# A minibinder on the sheet edge of a ribonuclease regulator domain

The binder covered an exposed edge of the target's β-sheet, the acidic and aromatic sheet face beside it, and a helix flanking the other side. The target was a regulator of ribonuclease activity B domain-containing protein from Pirellulaceae.

Target sequence: MFDPEAKAVTAQALKQIEADGSDLSKPIEMDFFVAVPSQEAGDQVADEARKIGFETSVEQDEESGEWTCYCTKTILATVDAVFDIEESLDDLADPFGGYSDGFGTFGNKDED

Starting minibinder, 72 residues: MSRLQRRVIRRARAYAAYELARLFGLRPGPYRLTVIINDYQVYIARVLIHIPGEPLRIAVVTLRPDGEARRR

Predicted complex (target, then binder):
Amino acid sequence: MFDPEAKAVTAQALKQIEADGSDLSKPIEMDFFVAVPSQEAGDQVADEARKIGFETSVEQDEESGEWTCYCTKTILATVDAVFDIEESLDDLADPFGGYSDGFGTFGNKDED
Amino acid sequence: MSRLQRRVIRRARAYAAYELARLFGLRPGPYRLTVIINDYQVYIARVLIHIPGEPLRIAVVTLRPDGEARRR
Repeated sequence: MFDPEAKAVTAQALKQIEADGSDLSKPIEMDFFVAVPSQEAGDQVADEARKIGFETSVEQDEESGEWTCYCTKTILATVDAVFDIEESLDDLADPFGGYSDGFGTFGNKDED
Repeated sequence: MSRLQRRVIRRARAYAAYELARLFGLRPGPYRLTVIINDYQVYIARVLIHIPGEPLRIAVVTLRPDGEARRR
């Protein structure tokens, strides 16, 4: 079940991205994080995410040993768009034991 | 984003998740991380941390101990 507080947190994150200089009315490349229990699970998530338009990379953190499927896409970053993507990736990952746990961005302040 | 920019984001996320587990006993899964990089100052990640039922936390992660992100 997606946490109702999460949408408010997403809104706060977007406000911070804007405060740091990004223009939310223009596309922003977003790197969404999907935690997975194994490389095999990550590869399965990656295959499904690519079908819906994400660029993917399955990586293991050397220090923790944890696997992540990174799902990257350039979007108009509204609260609803980001929230819907996170929920979709969470649903997509669930059969493989994975879950969406956030996103990152550099913003777009240096782009035209 | 460049390949380096993606690596910076992913490293900041991994570092924050590992520190949460180590310092606070939080397990991967119940929290949400948002990584925002300040790209013209120092590679400092603002990591917004949401644990259900708790106030939003903000951590600052320096991606190099000496403040440098890249050598030219």

The binder's first strand paired with target residues D101 to T105. Its helix lay across the sheet face, near target F33 and F106, and its second strand met the target helix around A13 and Q16. All structures and binding outcomes here were computed, and none was checked by experiment.

Each candidate carried one or two changes to the binder and was compared with the parent, the best design up to that point.

## The helix and its neighbouring loop

Candidate 1 made the change R10W. In the binder helix, R10 formed salt bridges with target D31 and E59, lay against Y70 and hydrogen-bonded to T72. The predicted affinity of the variant, set against the parent, came out behind. It could not be placed reliably on the target and was dropped. Tryptophan can stack on tyrosine, but it probably could not replace a positive charge among these acids.

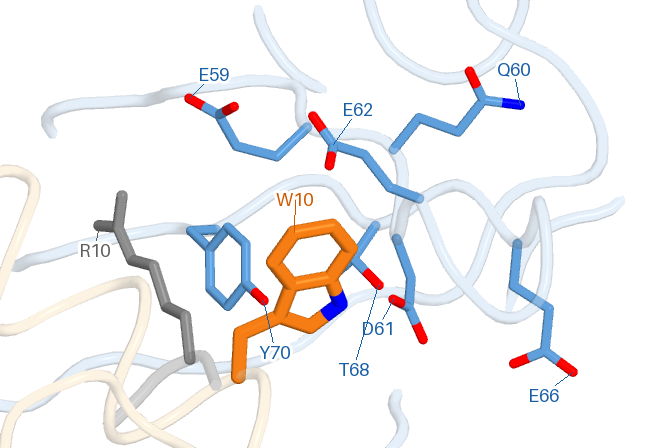
R10W near target E59, D61, T68 and Y70, with the old side chain gray, the new one orange and target residues blue. In every panel, a dashed line is a polar contact in that particular model; only those that persist from model to model count as bonds in the text.

Candidate 2 combined Q5R in the helix with Y40D in the loop after the first strand. Q5 had rested on target F106, and Y40 on target K109. With both changes, the modelled binder appeared to bind less tightly, and the parent stayed. No dependable complex emerged, so the loss could not be assigned to either change.

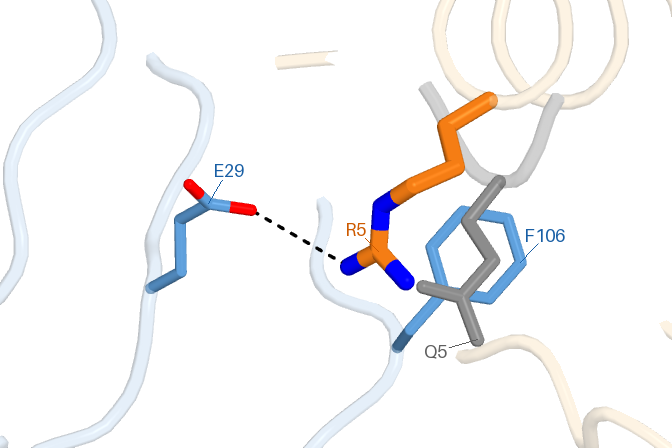
Q5R beside target E29 and F106.

## The strands and their flanking loops

Candidate 3 carried L33I in the first strand, where the backbone of L33 hydrogen-bonded to that of target D101 and F103. Next to the parent, the variant was predicted to bind about equally well, and it was not kept. Isoleucine preserved the same bonds, which belong to the main chain and apparently tolerated a hydrophobic side chain of equal size.

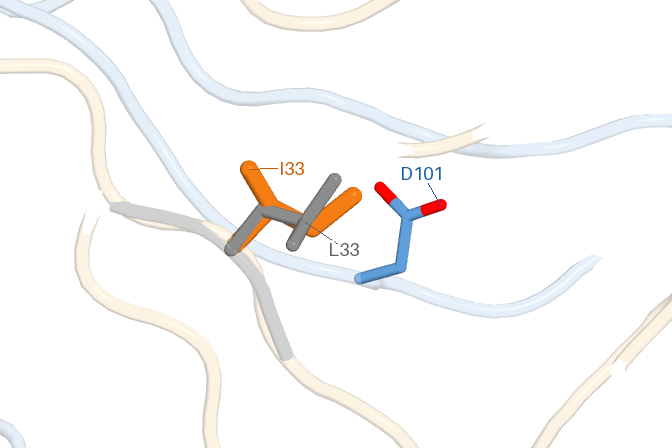
L33I beside target D101.

Candidate 4 introduced Y43G, removing a loop side chain that leaned on target F106. Its computed affinity came out roughly even with the parent's, and Y43 stayed. Glycine made no lasting contact with the target, which suggested that the tyrosine ring had contributed little.

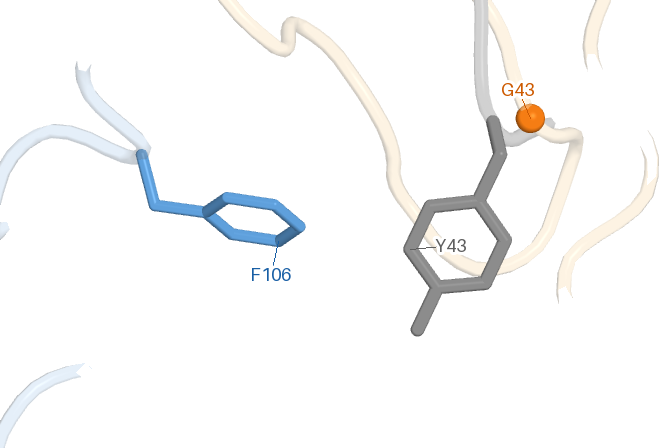
Y43G beside target F106.

Candidate 5 paired D39P with H50R. Loop residue D39 had no regular partner, while H50, on the second strand, hydrogen-bonded to target E5 and touched both E5 and V9. With this pair, the binder was predicted to bind more tightly, and it became the parent.

P39 lay against target D110. R50 stretched along target V9, A13 and F103 to a salt bridge with E86, while binder R32 moved its own bridge from target E86 to E87. Binder Y18 and Y43 lost their contacts. Arginine plausibly suited a nonpolar path ending at an acid, and proline may have stiffened the loop while removing a charge near target D110. Neither change was tested alone.

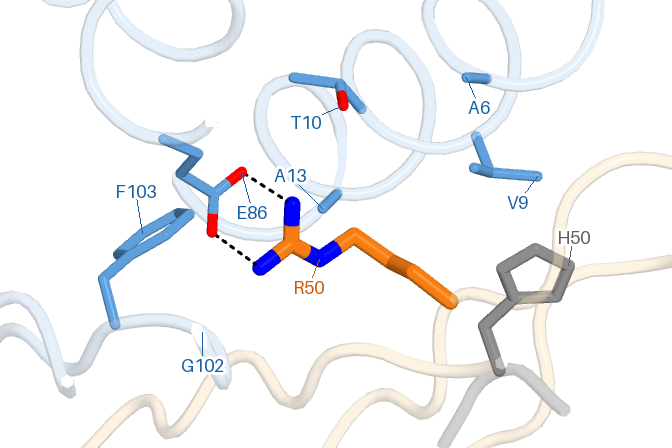
H50R among target V9, A13, E86 and F103.

Candidate 6 made the loop changes P52Q and L56H. P52 had sat against target E5 and A6, and L56 against target Q12. Next to the parent, the variant was predicted to bind far worse. It had no trustworthy bound arrangement and was set aside. Both changes put polar groups where nonpolar side chains had covered the target helix, which may have loosened that flank.

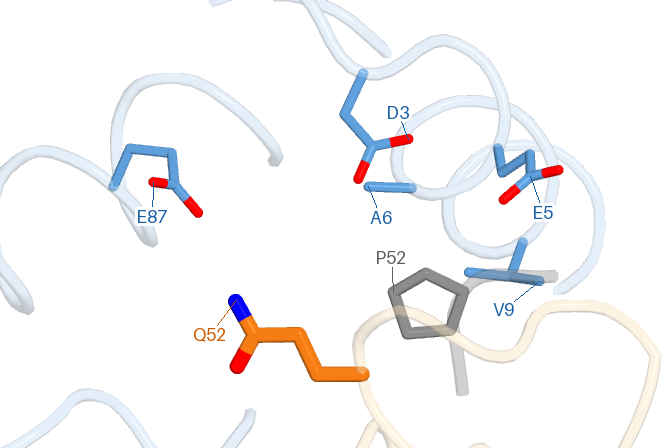
P52Q near target E5, A6 and V9, with the variant overlaid on the parent's pose.

Candidate 7 carried P30D, just before the first strand, where proline made no persistent contact with the target. Its predicted affinity came out ahead of the parent's, and the change was carried forward.

D30 had no target partner either, so direct contacts did not explain the gain. Elsewhere, binder R13 gained a hydrogen bond to target Y70, binder P28 shifted from target Y99 to E66, and binder A14 left target D61. Freeing the backbone from proline may have let the loop and helix settle differently.

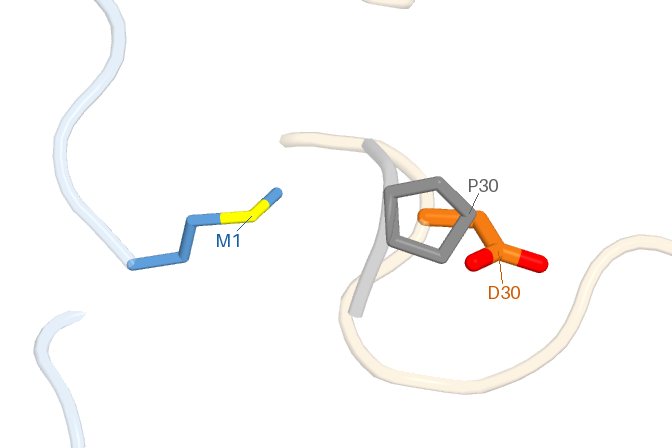
P30D near target M1, with the earlier binder overlaid on the new pose.

Candidate 8 made the change L33V. In this parent, L33 paired through its backbone with target F103. With valine, the modelled binder appeared to hold the target less tightly, so leucine stayed. The backbone pairing survived, leaving no obvious cause among the contacts. Isoleucine, also β-branched, had been tolerated in an earlier parent, so valine's smaller volume seemed a likelier reason than its branching.

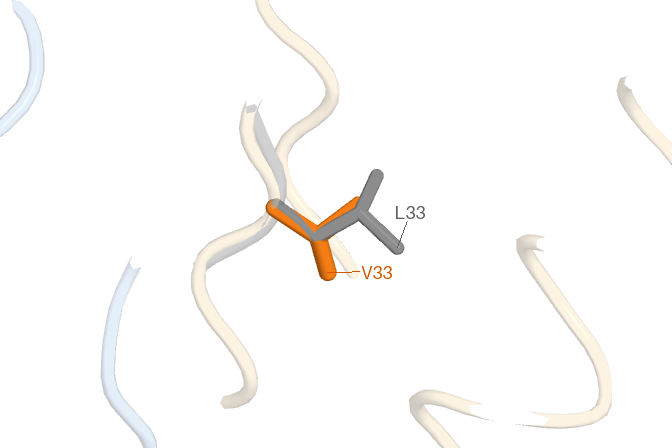
L33V, with no target residue near enough to be drawn.

## Around target F106 and the edge strand

Candidate 9 combined V8L with Y40D. Helix residue V8 had no consistent contact in this parent, and Y40 lay against target K109. Next to the parent, the variant bound better in the prediction, and both changes were kept.

L8 reached target F106, and D40 formed a salt bridge with target K109, although it also sat near the like charge of D110. Binder P39 gained contact with target D110, and binder R50 lost a bridge to target E5. Longer hydrophobic reach and charge pairing could both have helped. Y40D had also been part of candidate 2, so its accompanying change or the different parent presumably mattered.

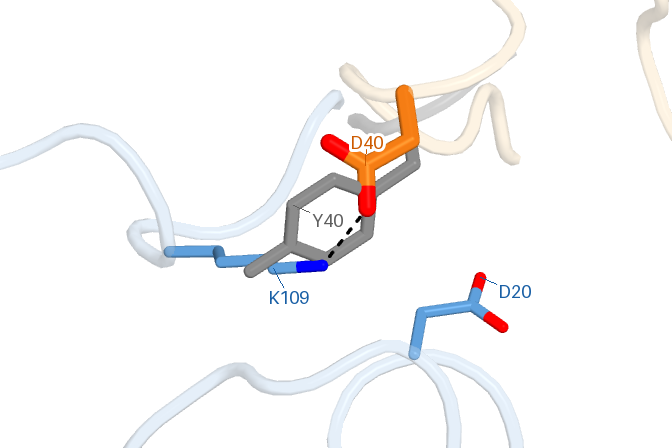
Y40D near target D20 and K109.

Candidate 10 put L33N and V35W into the first strand. Both old residues paired with the backbone of target F103, and V35 also bonded to target T105 and touched F33. The computed affinity fell far behind the parent's, and the pair was discarded. No reliable complex was obtained. Tryptophan may have crowded the strand off the target, while asparagine is polar and a poor strand former. Either could have been responsible.

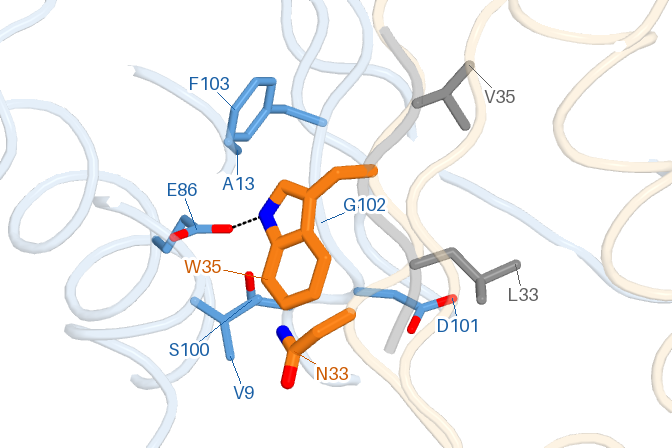
V35W and L33N with target V9, A13, E86 and S100 to F103.

Candidate 11 joined Q5Y to R32N. Q5 touched target F106, while strand residue R32 hydrogen-bonded to the backbone of target S100 and lay against D101. With these changes, the binder was predicted to bind about as tightly, and the parent stood.

Y5 stayed on target F106 and added a hydrogen bond to D110, and N32 bonded to the backbone of target M1. The binder's own M1 let go of target E29 and F106 as binder S2 moved onto that ring. The gains and losses may have cancelled.

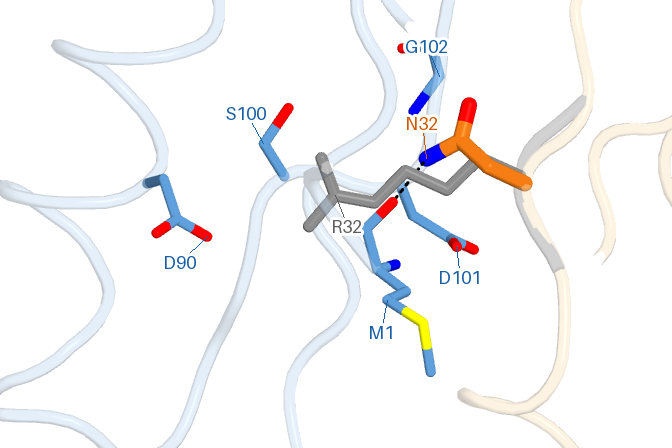
R32N near target M1, D90, S100 and D101.

Candidate 12 carried V42P, at a loop position touching target F106. Next to the parent, the variant was modelled as binding about equally well, and it was not adopted. P42 kept the contact, and binder P39 also reached the ring. A small nonpolar residue of either shape seemed adequate.

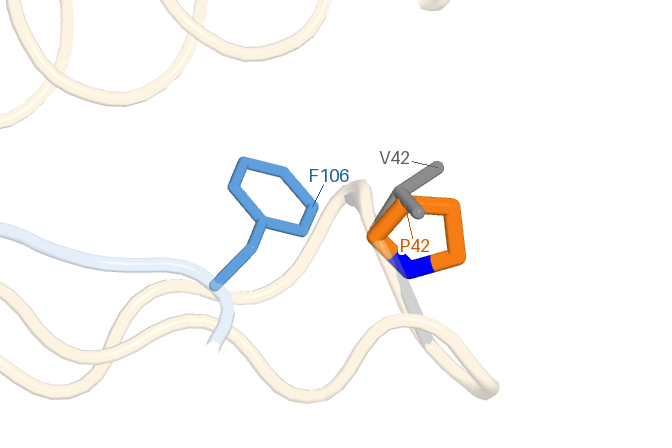
V42P beside target F106.

## The sheet face and the flanking target helix

Candidate 13 made the helix changes Q5L and I9S. Q5 met target F106, and I9 nestled against target F33, G104, T105 and F106. The predicted affinity came out far behind the parent's, and neither change was kept. The variant found no convincing placement. Position 5 had accepted tyrosine in candidate 11, so suspicion fell mainly on small, polar serine leaving a hydrophobic patch uncovered, though I9S was never isolated.

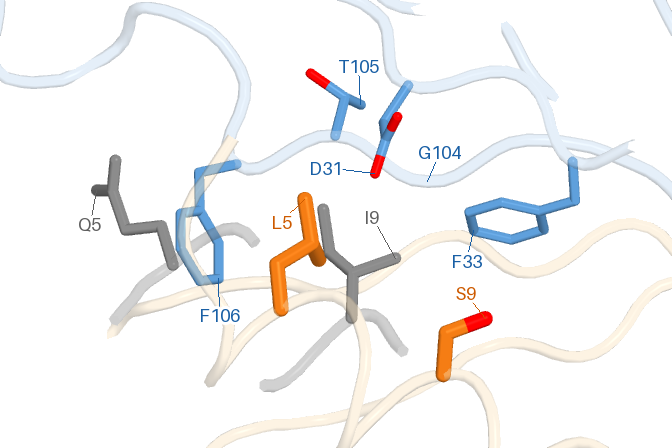
I9S and Q5L with target F33, G104, T105 and F106.

Candidate 14 introduced R13K in the helix. R13 lay across target F33 and T68, hydrogen-bonded to T68 and Y70, and formed a salt bridge with D101. With lysine, the binder was expected to bind less tightly, and arginine stayed.

K13 still touched target F33 and bonded to T68, but it bridged to D61 instead of D101 and lost Y70. New salt bridges elsewhere, from binder R11 to target E62 and binder R50 to target E5, did not compensate. Charge alone seemed insufficient, probably because arginine's broad, flat head can engage partners in several directions.

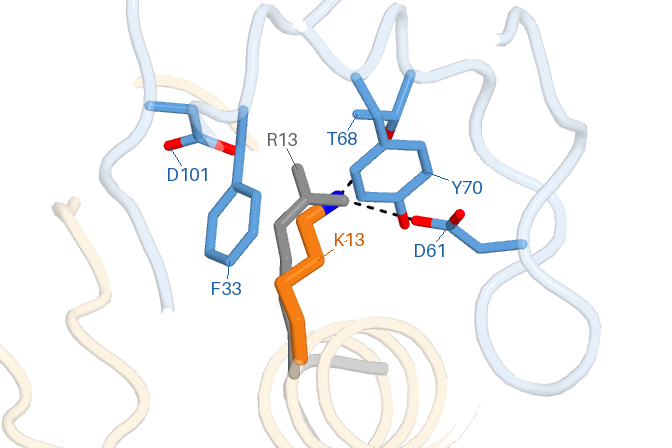
R13K among target F33, D61, T68, Y70 and D101.

Candidate 15 combined R13M with N38L. R13 held the network around target T68, Y70 and D101, and loop residue N38 touched target D20. Next to the parent, the variant was predicted to bind far worse, and it was dropped with no credible bound structure. Methionine could not supply arginine's charge or hydrogen-bond donors, and leucine may have been a poor neighbour for an aspartate. Their shares of the loss were unresolved.

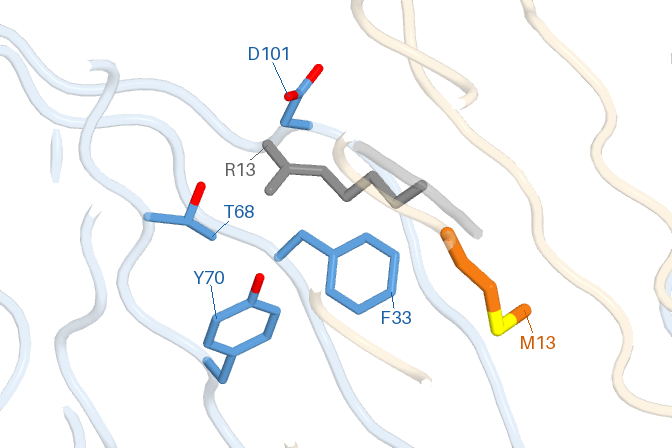
R13M with target F33, T68, Y70 and D101.

Candidate 16 carried I36F on the first strand, where isoleucine fitted against A13, Q16 and I17 of the target helix. Its computed affinity came out behind the parent's, and I36 stayed. F36 kept target I17 but traded A13 and Q16 for D20, T105 and F106. Binder N38 lost target D20, and binder P28 lost target E66. The ring was probably too large for the original niche.

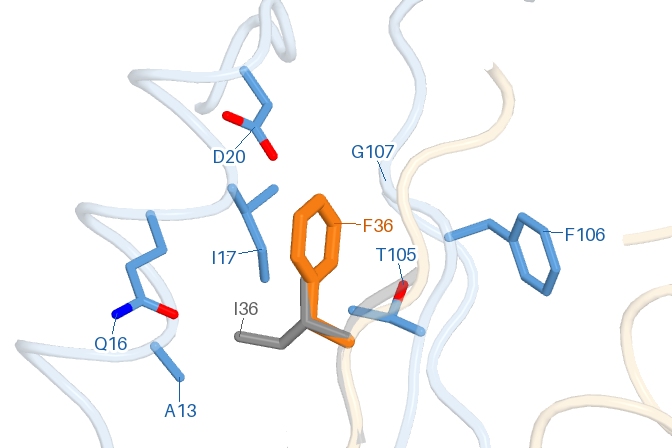
I36F among target A13, Q16, I17, D20, T105 and F106.

## The whole interface

The best design was candidate 9, which carried V8L, P30D, D39P, Y40D and H50R. It ranked far above the start in predicted binding, and its interface was modelled with confidence.

Final sequence: MSRLQRRLIRRARAYAAYELARLFGLRPGDYRLTVIINPDQVYIARVLIRIPGEPLRIAVVTLRPDGEARRR

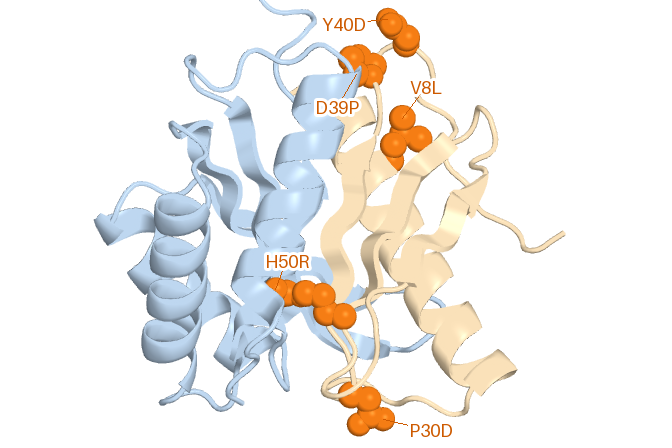
The final complex, with the target pale blue, the binder pale orange and side chains that differ from the start as orange spheres.

The predictions favored a binder whose strand paired with target F103 and T105 through positions 33, 35 and 37. Leucine or isoleucine suited position 33, and isoleucine at 36 fitted the target helix. On the sheet face, they favored arginine at 10 for target D31 and E59, and at 13 for target T68, Y70 and D101.

Evidence from paired changes was less direct. It pointed to hydrophobic residues at binder positions 8 and 9 around target F106, a compact valine at 35, proline at 39, aspartate at 40 facing target K109, and arginine at 50 reaching target E86. Aspartate at 30 was preferred to proline despite having no target partner, while positions 42 and 43 tolerated the substitutions tried.

The predictions disfavored replacing binder R10 or R13, even with lysine at 13, shrinking position 33 to valine, and placing an aromatic ring at 36. With the caution due to double changes, they also argued against bulk at 35 and polar residues at 9, 33, 52 and 56.